# Side-chain swaps in a minibinder against RecX

The binder covers a largely helical surface near the N-terminus of the regulatory protein RecX from Burkholderiales, where small nonpolar and aromatic side chains lie among lysines and arginines. The starting design, a 70-residue minibinder, meets this surface with its first helix, its third strand and an acidic C-terminal tail. All structures and binding effects described here are computed, not measured in a laboratory.

Target sequence: MASAKSKVVALLARREHSQTELRAKLLQRGYEPTEVEDAIEWATSHQFQSDERFKLSLFRRRAPTFGDRAIAAELGQHGLAGVKSLSNDDSEPQILSTEEDRAFDWIKRRQFSSLESVLGVESAVDQAQLLVLKSKVYRALSARGFEFGNIERAWRRILAEFKSNA

Starting binder sequence: SAEERRDAARAELAAREFHELVAEENPDTTGLDARPEVDYDPETRTGTVTVTRDGSEVVATLDFDLSEDD

Folding the sequences together gives this model.
């Protein structure tokens, strides 16, 4: 069986991992706890592993489809705080999209056909259909951990975009 | 392709980190080659890093697989 350090090298080559994630994977592979901790400390001391890089990596993977509450909950499973401090960087600023912008983009990607059907008409908009679509969007984004105020602002921006395009 | 370039960069990272590990854990680095050998198959996204001494003696190997996240 390859050493825990060798396994860590292979895992980190694939993607960023949290220390919590590495520990779990190495223990599941049957490495002894002391060897696991030594490997994690070695990787961290050589900057192969970074919880800060992992947080950014996770945010980028989840942010297109999840709100900040859901992402913070997932980070919490790794024992990590949210991503606010990542924009005060060491070597290069990390500019993260806002939750409102992500909600707006999600609605555009996932609801484009429905938005065109309801809002893209020349005649008067069917208010019953619009209410049904709004409720569907709000429920979907709420289930994904988006904050209500951000959902509402994103929805208003969607409506404004269709008025300007009409 | 951009995916192939990213995978190649990841294979080189594995090679560099493993070489560093081998050098640190070996009590005698006399003749340890500065560059490991990397044998990477882009179709399977798997590979082997081989650390050598004196151009030919195998000191250590690492197998890696970029195809699975979990």

Each variant is made from the best design so far and compared with it.

## 1. Phe64→Asn

Phe64, on the binder's third strand, grazes the target's Ala10. The swap is predicted to weaken binding and is dropped. The variant cannot be placed reliably on the target, so its contacts are unknown. A small polar amide may be a poor substitute for a ring that faces a nonpolar spot.

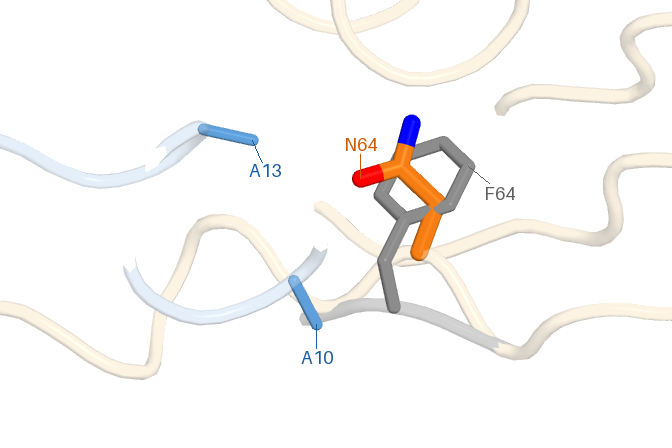
Phe64→Asn laid onto the earlier design's pose near Ala10 and Ala13, with the old side chain gray, the new one orange and target residues blue. The close-ups each come from a single predicted structure, whose polar contacts are dashed; the text goes by what most predictions agree on, which may be fewer bonds.

## 2. Glu17→Leu

Glu17, in the binder's first helix, rests against the target's Val9 and Phe48. This swap raises predicted affinity and is carried forward. Leucine touches the same pair, although the binder's Arg10 stops leaning on the target's Arg14. The benefit probably comes from removing a carboxylate from a hydrophobic patch, where it would be poorly solvated.

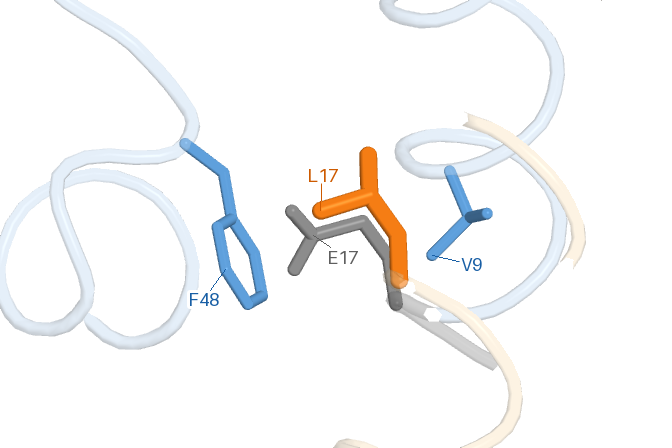
Glu17→Leu beside the target's Val9 and Phe48.

## 3. Glu20→Ile

One helical turn along, the binder's Glu20 makes only slight contact with the target's His46. With isoleucine here, the binder should hold the target far more avidly, according to the prediction, and the swap is kept. Ile20 settles against the target's Phe48, and the binder's Glu68 gains a salt bridge to the target's Arg29. An uncharged, branched side chain likely covers the aromatic ring better than glutamate can.

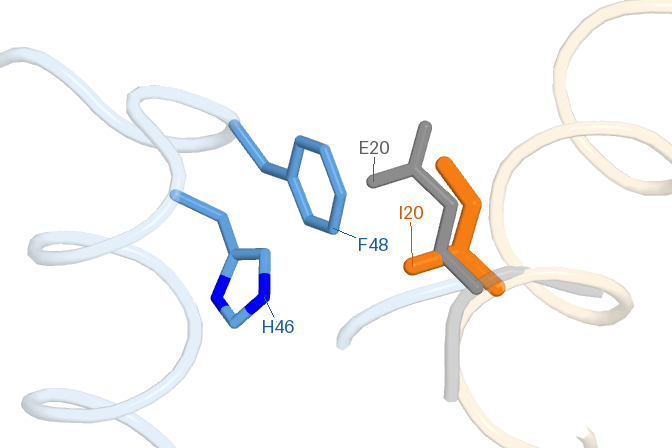
Glu20→Ile with the target's His46 and Phe48.

## 4. Asp33→Glu

Asp33 lies in a binder loop and has no persistent contact with the target. The swap leaves predicted binding about as it is and is not kept. Glu33 also stays clear of the target, which plausibly explains the tolerance. Elsewhere, the binder's Asp70 loses its salt bridge to the target's Lys25 at no evident cost.

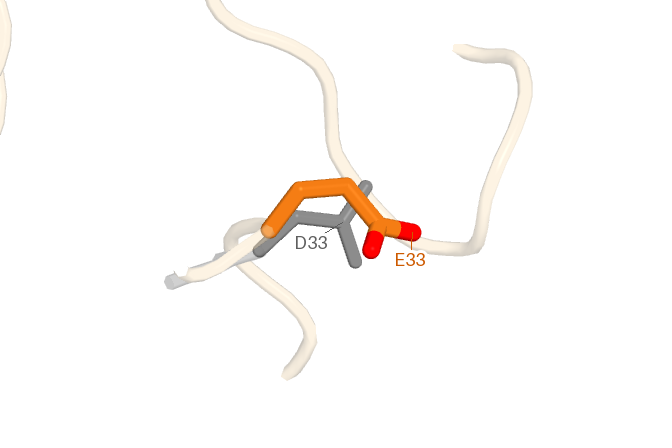
Asp33→Glu, with no target residue near enough to be drawn.

## 5. Leu21→Ala

Leu21, in the binder's first helix, nestles against the target's Lys5, Ser6 and Trp42. Alanine lowers predicted affinity sharply, so leucine stays. Only the contact with Trp42 survives. A lone methyl group is probably too small to fill the space among these residues.

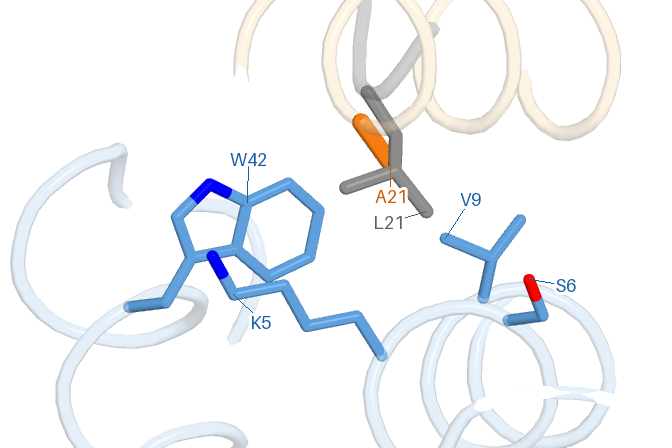
Leu21→Ala among the target's Lys5, Ser6, Val9 and Trp42.

## 6. Leu62→Lys

From the binder's third strand, Leu62 presses against the target's Ser6 and Val9. The lysine variant is expected to bind much less avidly and is discarded. Lys62 hydrogen-bonds to Ser6 but gives up the nonpolar contacts, and new contacts from the binder's Arg10 and Glu24 do not compensate. A charged amine seems ill suited to covering the target's valine.

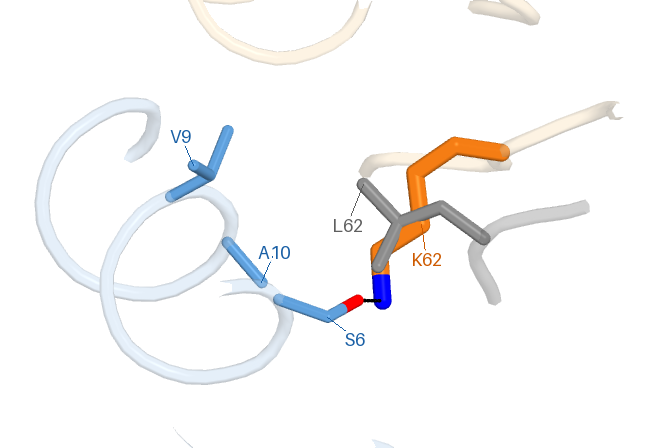
Leu62→Lys facing the target's Ser6, Val9 and Ala10.

## 7. Arg10→Gln

The binder's Arg10, early in the first helix, lies against the target's Ala13 and Arg14 and hydrogen-bonds to the backbone of Arg14. Predicted binding is essentially unchanged by glutamine, and arginine remains. Gln10 reproduces all these contacts, suggesting that a fairly long hydrogen-bond donor can do the job without a charge.

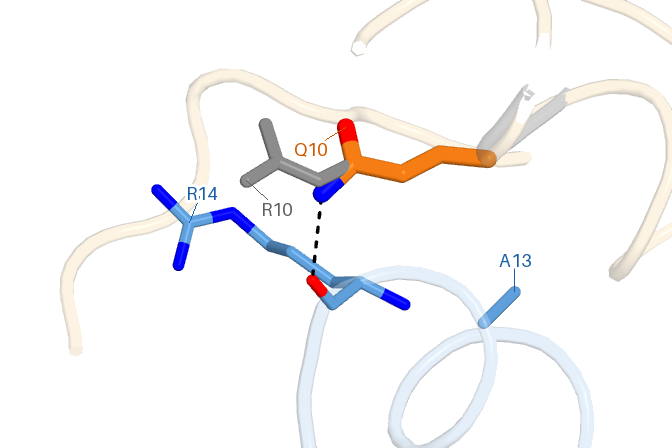
Arg10→Gln next to the target's Ala13 and Arg14.

## 8. Phe18→Trp

Phe18, in the binder's first helix, brushes the target's Ser6 and Val9. Tryptophan brings a large drop in computed affinity and is rejected. It sits against Ser6, while the binder's Leu62 loses that residue, the binder's Leu13 leaves the target's Ala13, and the binder's Arg10 shifts its contacts. The larger ring may crowd a closely fitted part of the interface.

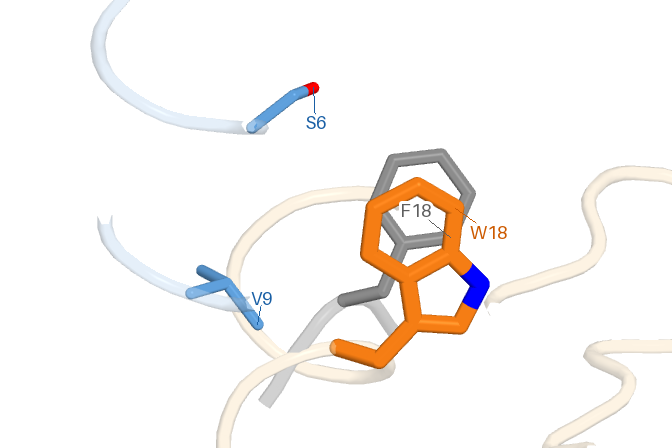
Phe18→Trp beside the target's Ser6 and Val9.

## 9. Leu66→Ile

Leu66, at the start of the binder's tail, hydrogen-bonds through its backbone to the target's Arg14. The isoleucine variant is predicted to bind far less avidly and is set aside. The hydrogen bond disappears, and Ile66 only skims the target's Ala13 and Arg14. Because the side chains are isomers, shape is the likely cause: branching next to the backbone may alter how the tail lies.

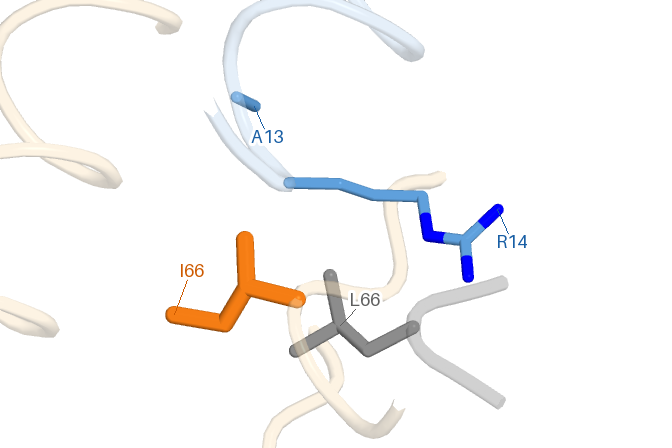
Leu66→Ile near the target's Ala13 and Arg14.

## 10. Ile20→Thr

The binder's Ile20 rests on the target's Phe48. Threonine leaves modelled binding roughly as it is, and isoleucine is retained. Thr20 still reaches Phe48, so an uncharged, branched side chain appears sufficient. The salt bridge from the binder's Glu68 to the target's Arg29 vanishes, which suggests that it contributed little to the gain in variant 3.

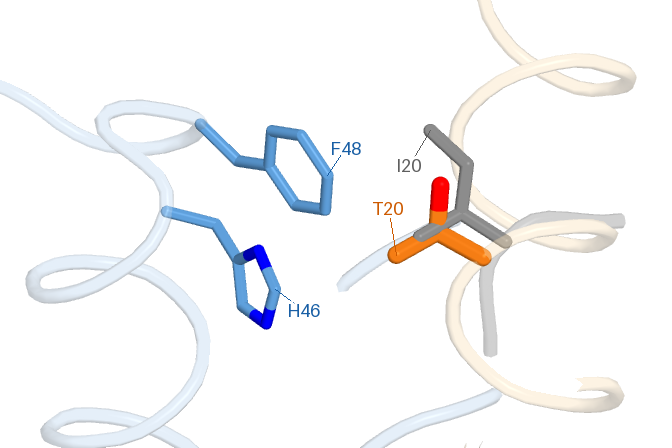
Ile20→Thr with the target's His46 and Phe48.

## 11. Asp70→Glu

The binder's last residue, Asp70, forms salt bridges with the target's Arg14, Arg15 and Lys25. Predicted affinity holds about steady with glutamate, and the swap is not adopted. Glu70 pairs with Arg14 alone. Exposed salt bridges at a chain end often compete poorly with water, which may be why the loss matters so little.

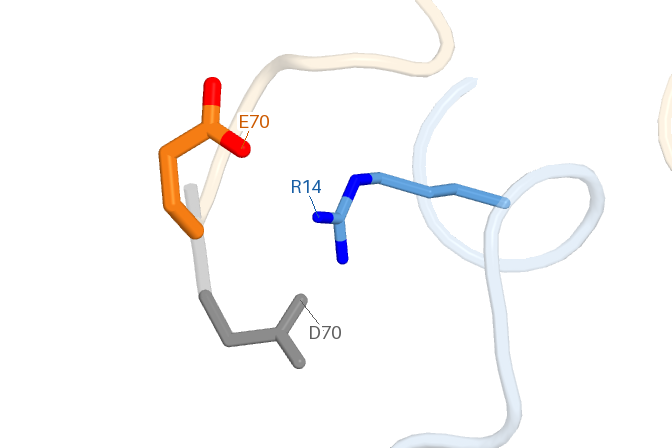
Asp70→Glu by the target's Arg14, with the old binder laid onto the new pose.

## 12. Leu66→Glu

This variant replaces the binder's Leu66, whose backbone bonds to the target's Arg14, with an acid. It is expected to bind much less avidly, and leucine stays. No trustworthy arrangement of the complex emerges, so the cause cannot be read from contacts. Offering a negative charge to this basic region evidently does not make up for losing leucine.

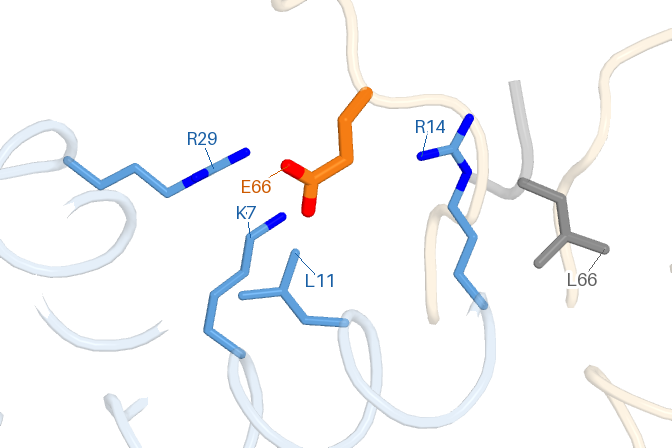
Leu66→Glu laid onto the earlier design's pose, near the target's Lys7, Leu11, Arg14 and Arg29.

## 13. Glu68→Arg

Glu68, in the binder's tail, forms salt bridges with the target's Lys7 and Arg29. Reversing the charge has little effect on predicted binding, and the swap is not kept. Arg68 bonds through its backbone to the target's Arg14, while the backbones of the binder's Asp69 and Asp70 reach the target's Lys25 and Lys7, respectively. The tail seems flexible enough to trade one set of polar contacts for another.

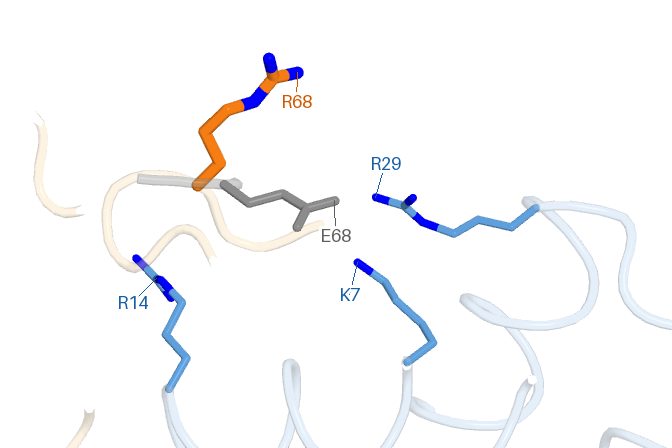
Glu68→Arg with the target's Lys7, Arg14 and Arg29.

## 14. Leu21→Ile

Here the binder's Leu21, which touches the target's Lys5, Ser6 and Trp42, becomes its isomer. Computed affinity falls steeply, and the swap is dropped. Ile21 keeps Lys5 and Trp42 but trades Ser6 for Val9. The binder's Leu13, Ile20 and Leu62 lose hold of the target's Ala13, Phe48 and Val9, respectively. Taken with the alanine result, this suggests that the site needs leucine's shape as well as its bulk.

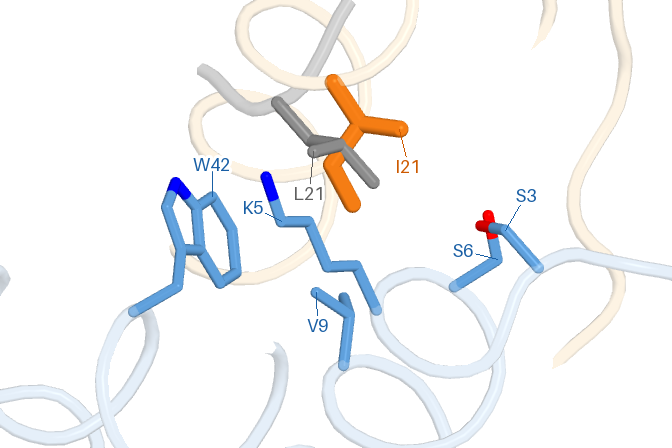
Leu21→Ile among the target's Ser3, Lys5, Ser6, Val9 and Trp42.

## 15. Asp69→Asn

Asp69, in the binder's tail, has only glancing contact with the target's Arg14 and Lys25. The asparagine variant is predicted to bind about as avidly and is not taken forward. Asn69 still grazes Arg14. The acid makes no firm ion pair in the best design so far, so neutralizing it presumably costs little.

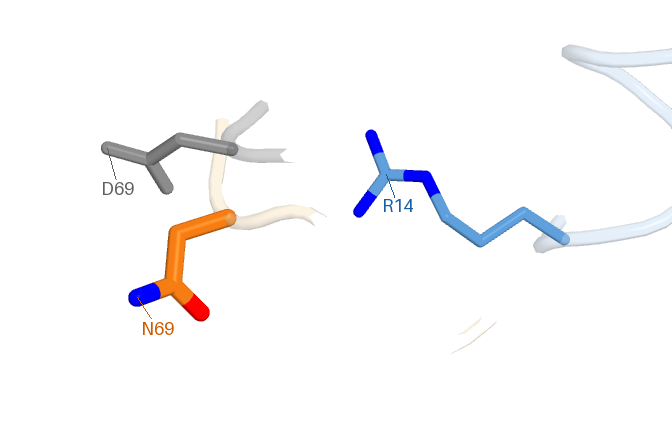
Asp69→Asn near the target's Arg14.

## 16. Leu17→Phe

The binder's Leu17 lies across the target's Val9 and Phe48. Phenylalanine leaves predicted binding much as it is, and leucine remains. The ring touches the same two residues, while the binder's Arg10 rearranges its hydrogen bonds to the target's backbone. The position appears to have room for a larger side chain, without rewarding an aromatic one.

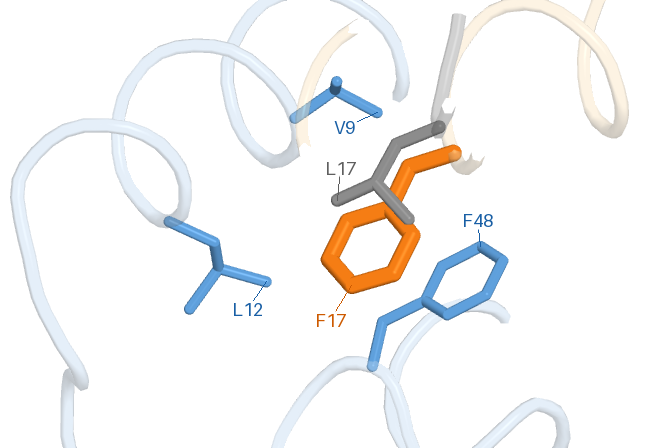
Leu17→Phe with the target's Val9, Leu12 and Phe48.

## 17. Leu66→Gln

A neutral amide replaces the binder's Leu66, whose backbone hydrogen-bonds to the target's Arg14. This lowers predicted affinity, and the swap is rejected. Gln66 makes only faint contact with Arg14, and the binder's Leu62 loses the target's Val9. Since isoleucine and glutamate also fall short, leucine's particular shape and nonpolar character may help position the tail and adjoining strand.

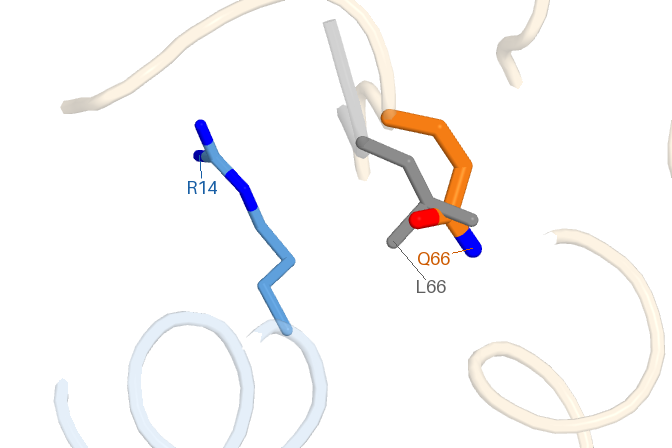
Leu66→Gln beside the target's Arg14.

## 18. Leu17→Arg

The binder's Leu17, in contact with the target's Val9 and Phe48, becomes a long basic residue. The variant is expected to bind more avidly and is carried forward. Arg17 keeps both contacts, probably through its aliphatic stem, despite approaching the like-charged Arg53 of the target. The binder's Phe64 and Leu66 now rest on the target's Ala10 and Ala13, respectively, while its Arg10, Leu13 and Glu68 lose contacts. Better seating of the strand may help, but the contacts do not fully explain the gain.

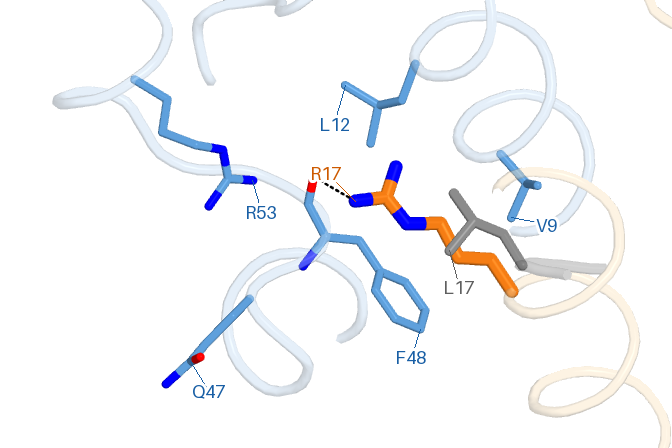
Leu17→Arg among the target's Val9, Leu12, Gln47, Phe48 and Arg53.

## 19. Ala60→Ser

Ala60, on the binder's third strand, makes no lasting contact with the target. Serine leaves predicted binding about the same and is not kept. Ser60 does not engage the target either, so its hydroxyl likely has nothing to add.

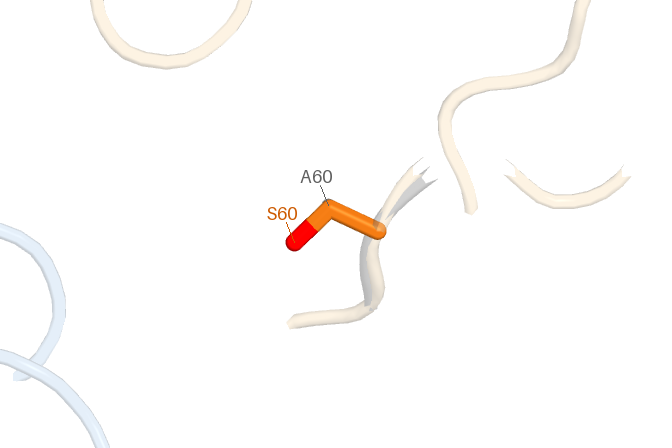
Ala60→Ser, with no target residue within drawing range.

## The resulting design

The best design overall is variant 18, which differs from the start by Glu17→Arg/Glu20→Ile. It is predicted to bind far better than the starting design, and its interface is modelled with confidence.

Final binder sequence: SAEERRDAARAELAARRFHILVAEENPDTTGLDARPEVDYDPETRTGTVTVTRDGSEVVATLDFDLSEDD

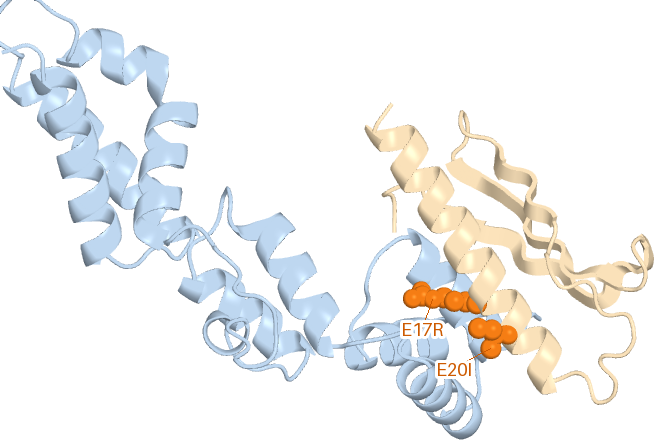
The whole final complex, with the target pale blue, the binder pale orange and the side chains that differ from the start as orange spheres.

## What RecX wants from a binder

The predictions favor close, mostly nonpolar coverage of the target's Ser6, Val9, Ala10, Ala13, Trp42 and Phe48. In the binder's helix, position 21 does best with leucine, as both alanine and isoleucine cost a great deal. Position 20 favors an uncharged, branched residue, isoleucine or threonine, against the target's Phe48. Position 17 accepts leucine or phenylalanine and does better with arginine. Glutamate is the poorest residue tried at both 17 and 20, and tryptophan is best avoided in place of Phe18. The binder's Glu24 hydrogen-bonds to the target's Trp42 and His46, but its importance is untested.

Along the binder's strand and the start of its tail, the predictions favor keeping Leu62, Phe64 and Leu66. Every polar replacement tried there weakens predicted binding, as does isoleucine at 66. Binder positions 10 and 68 to 70 tolerate the polar swaps tried, and positions 33 and 60 lie away from the interface. Although this surface of RecX is rich in basic residues, the predictions favor well-fitted side chains on its nonpolar patch over any particular salt bridge.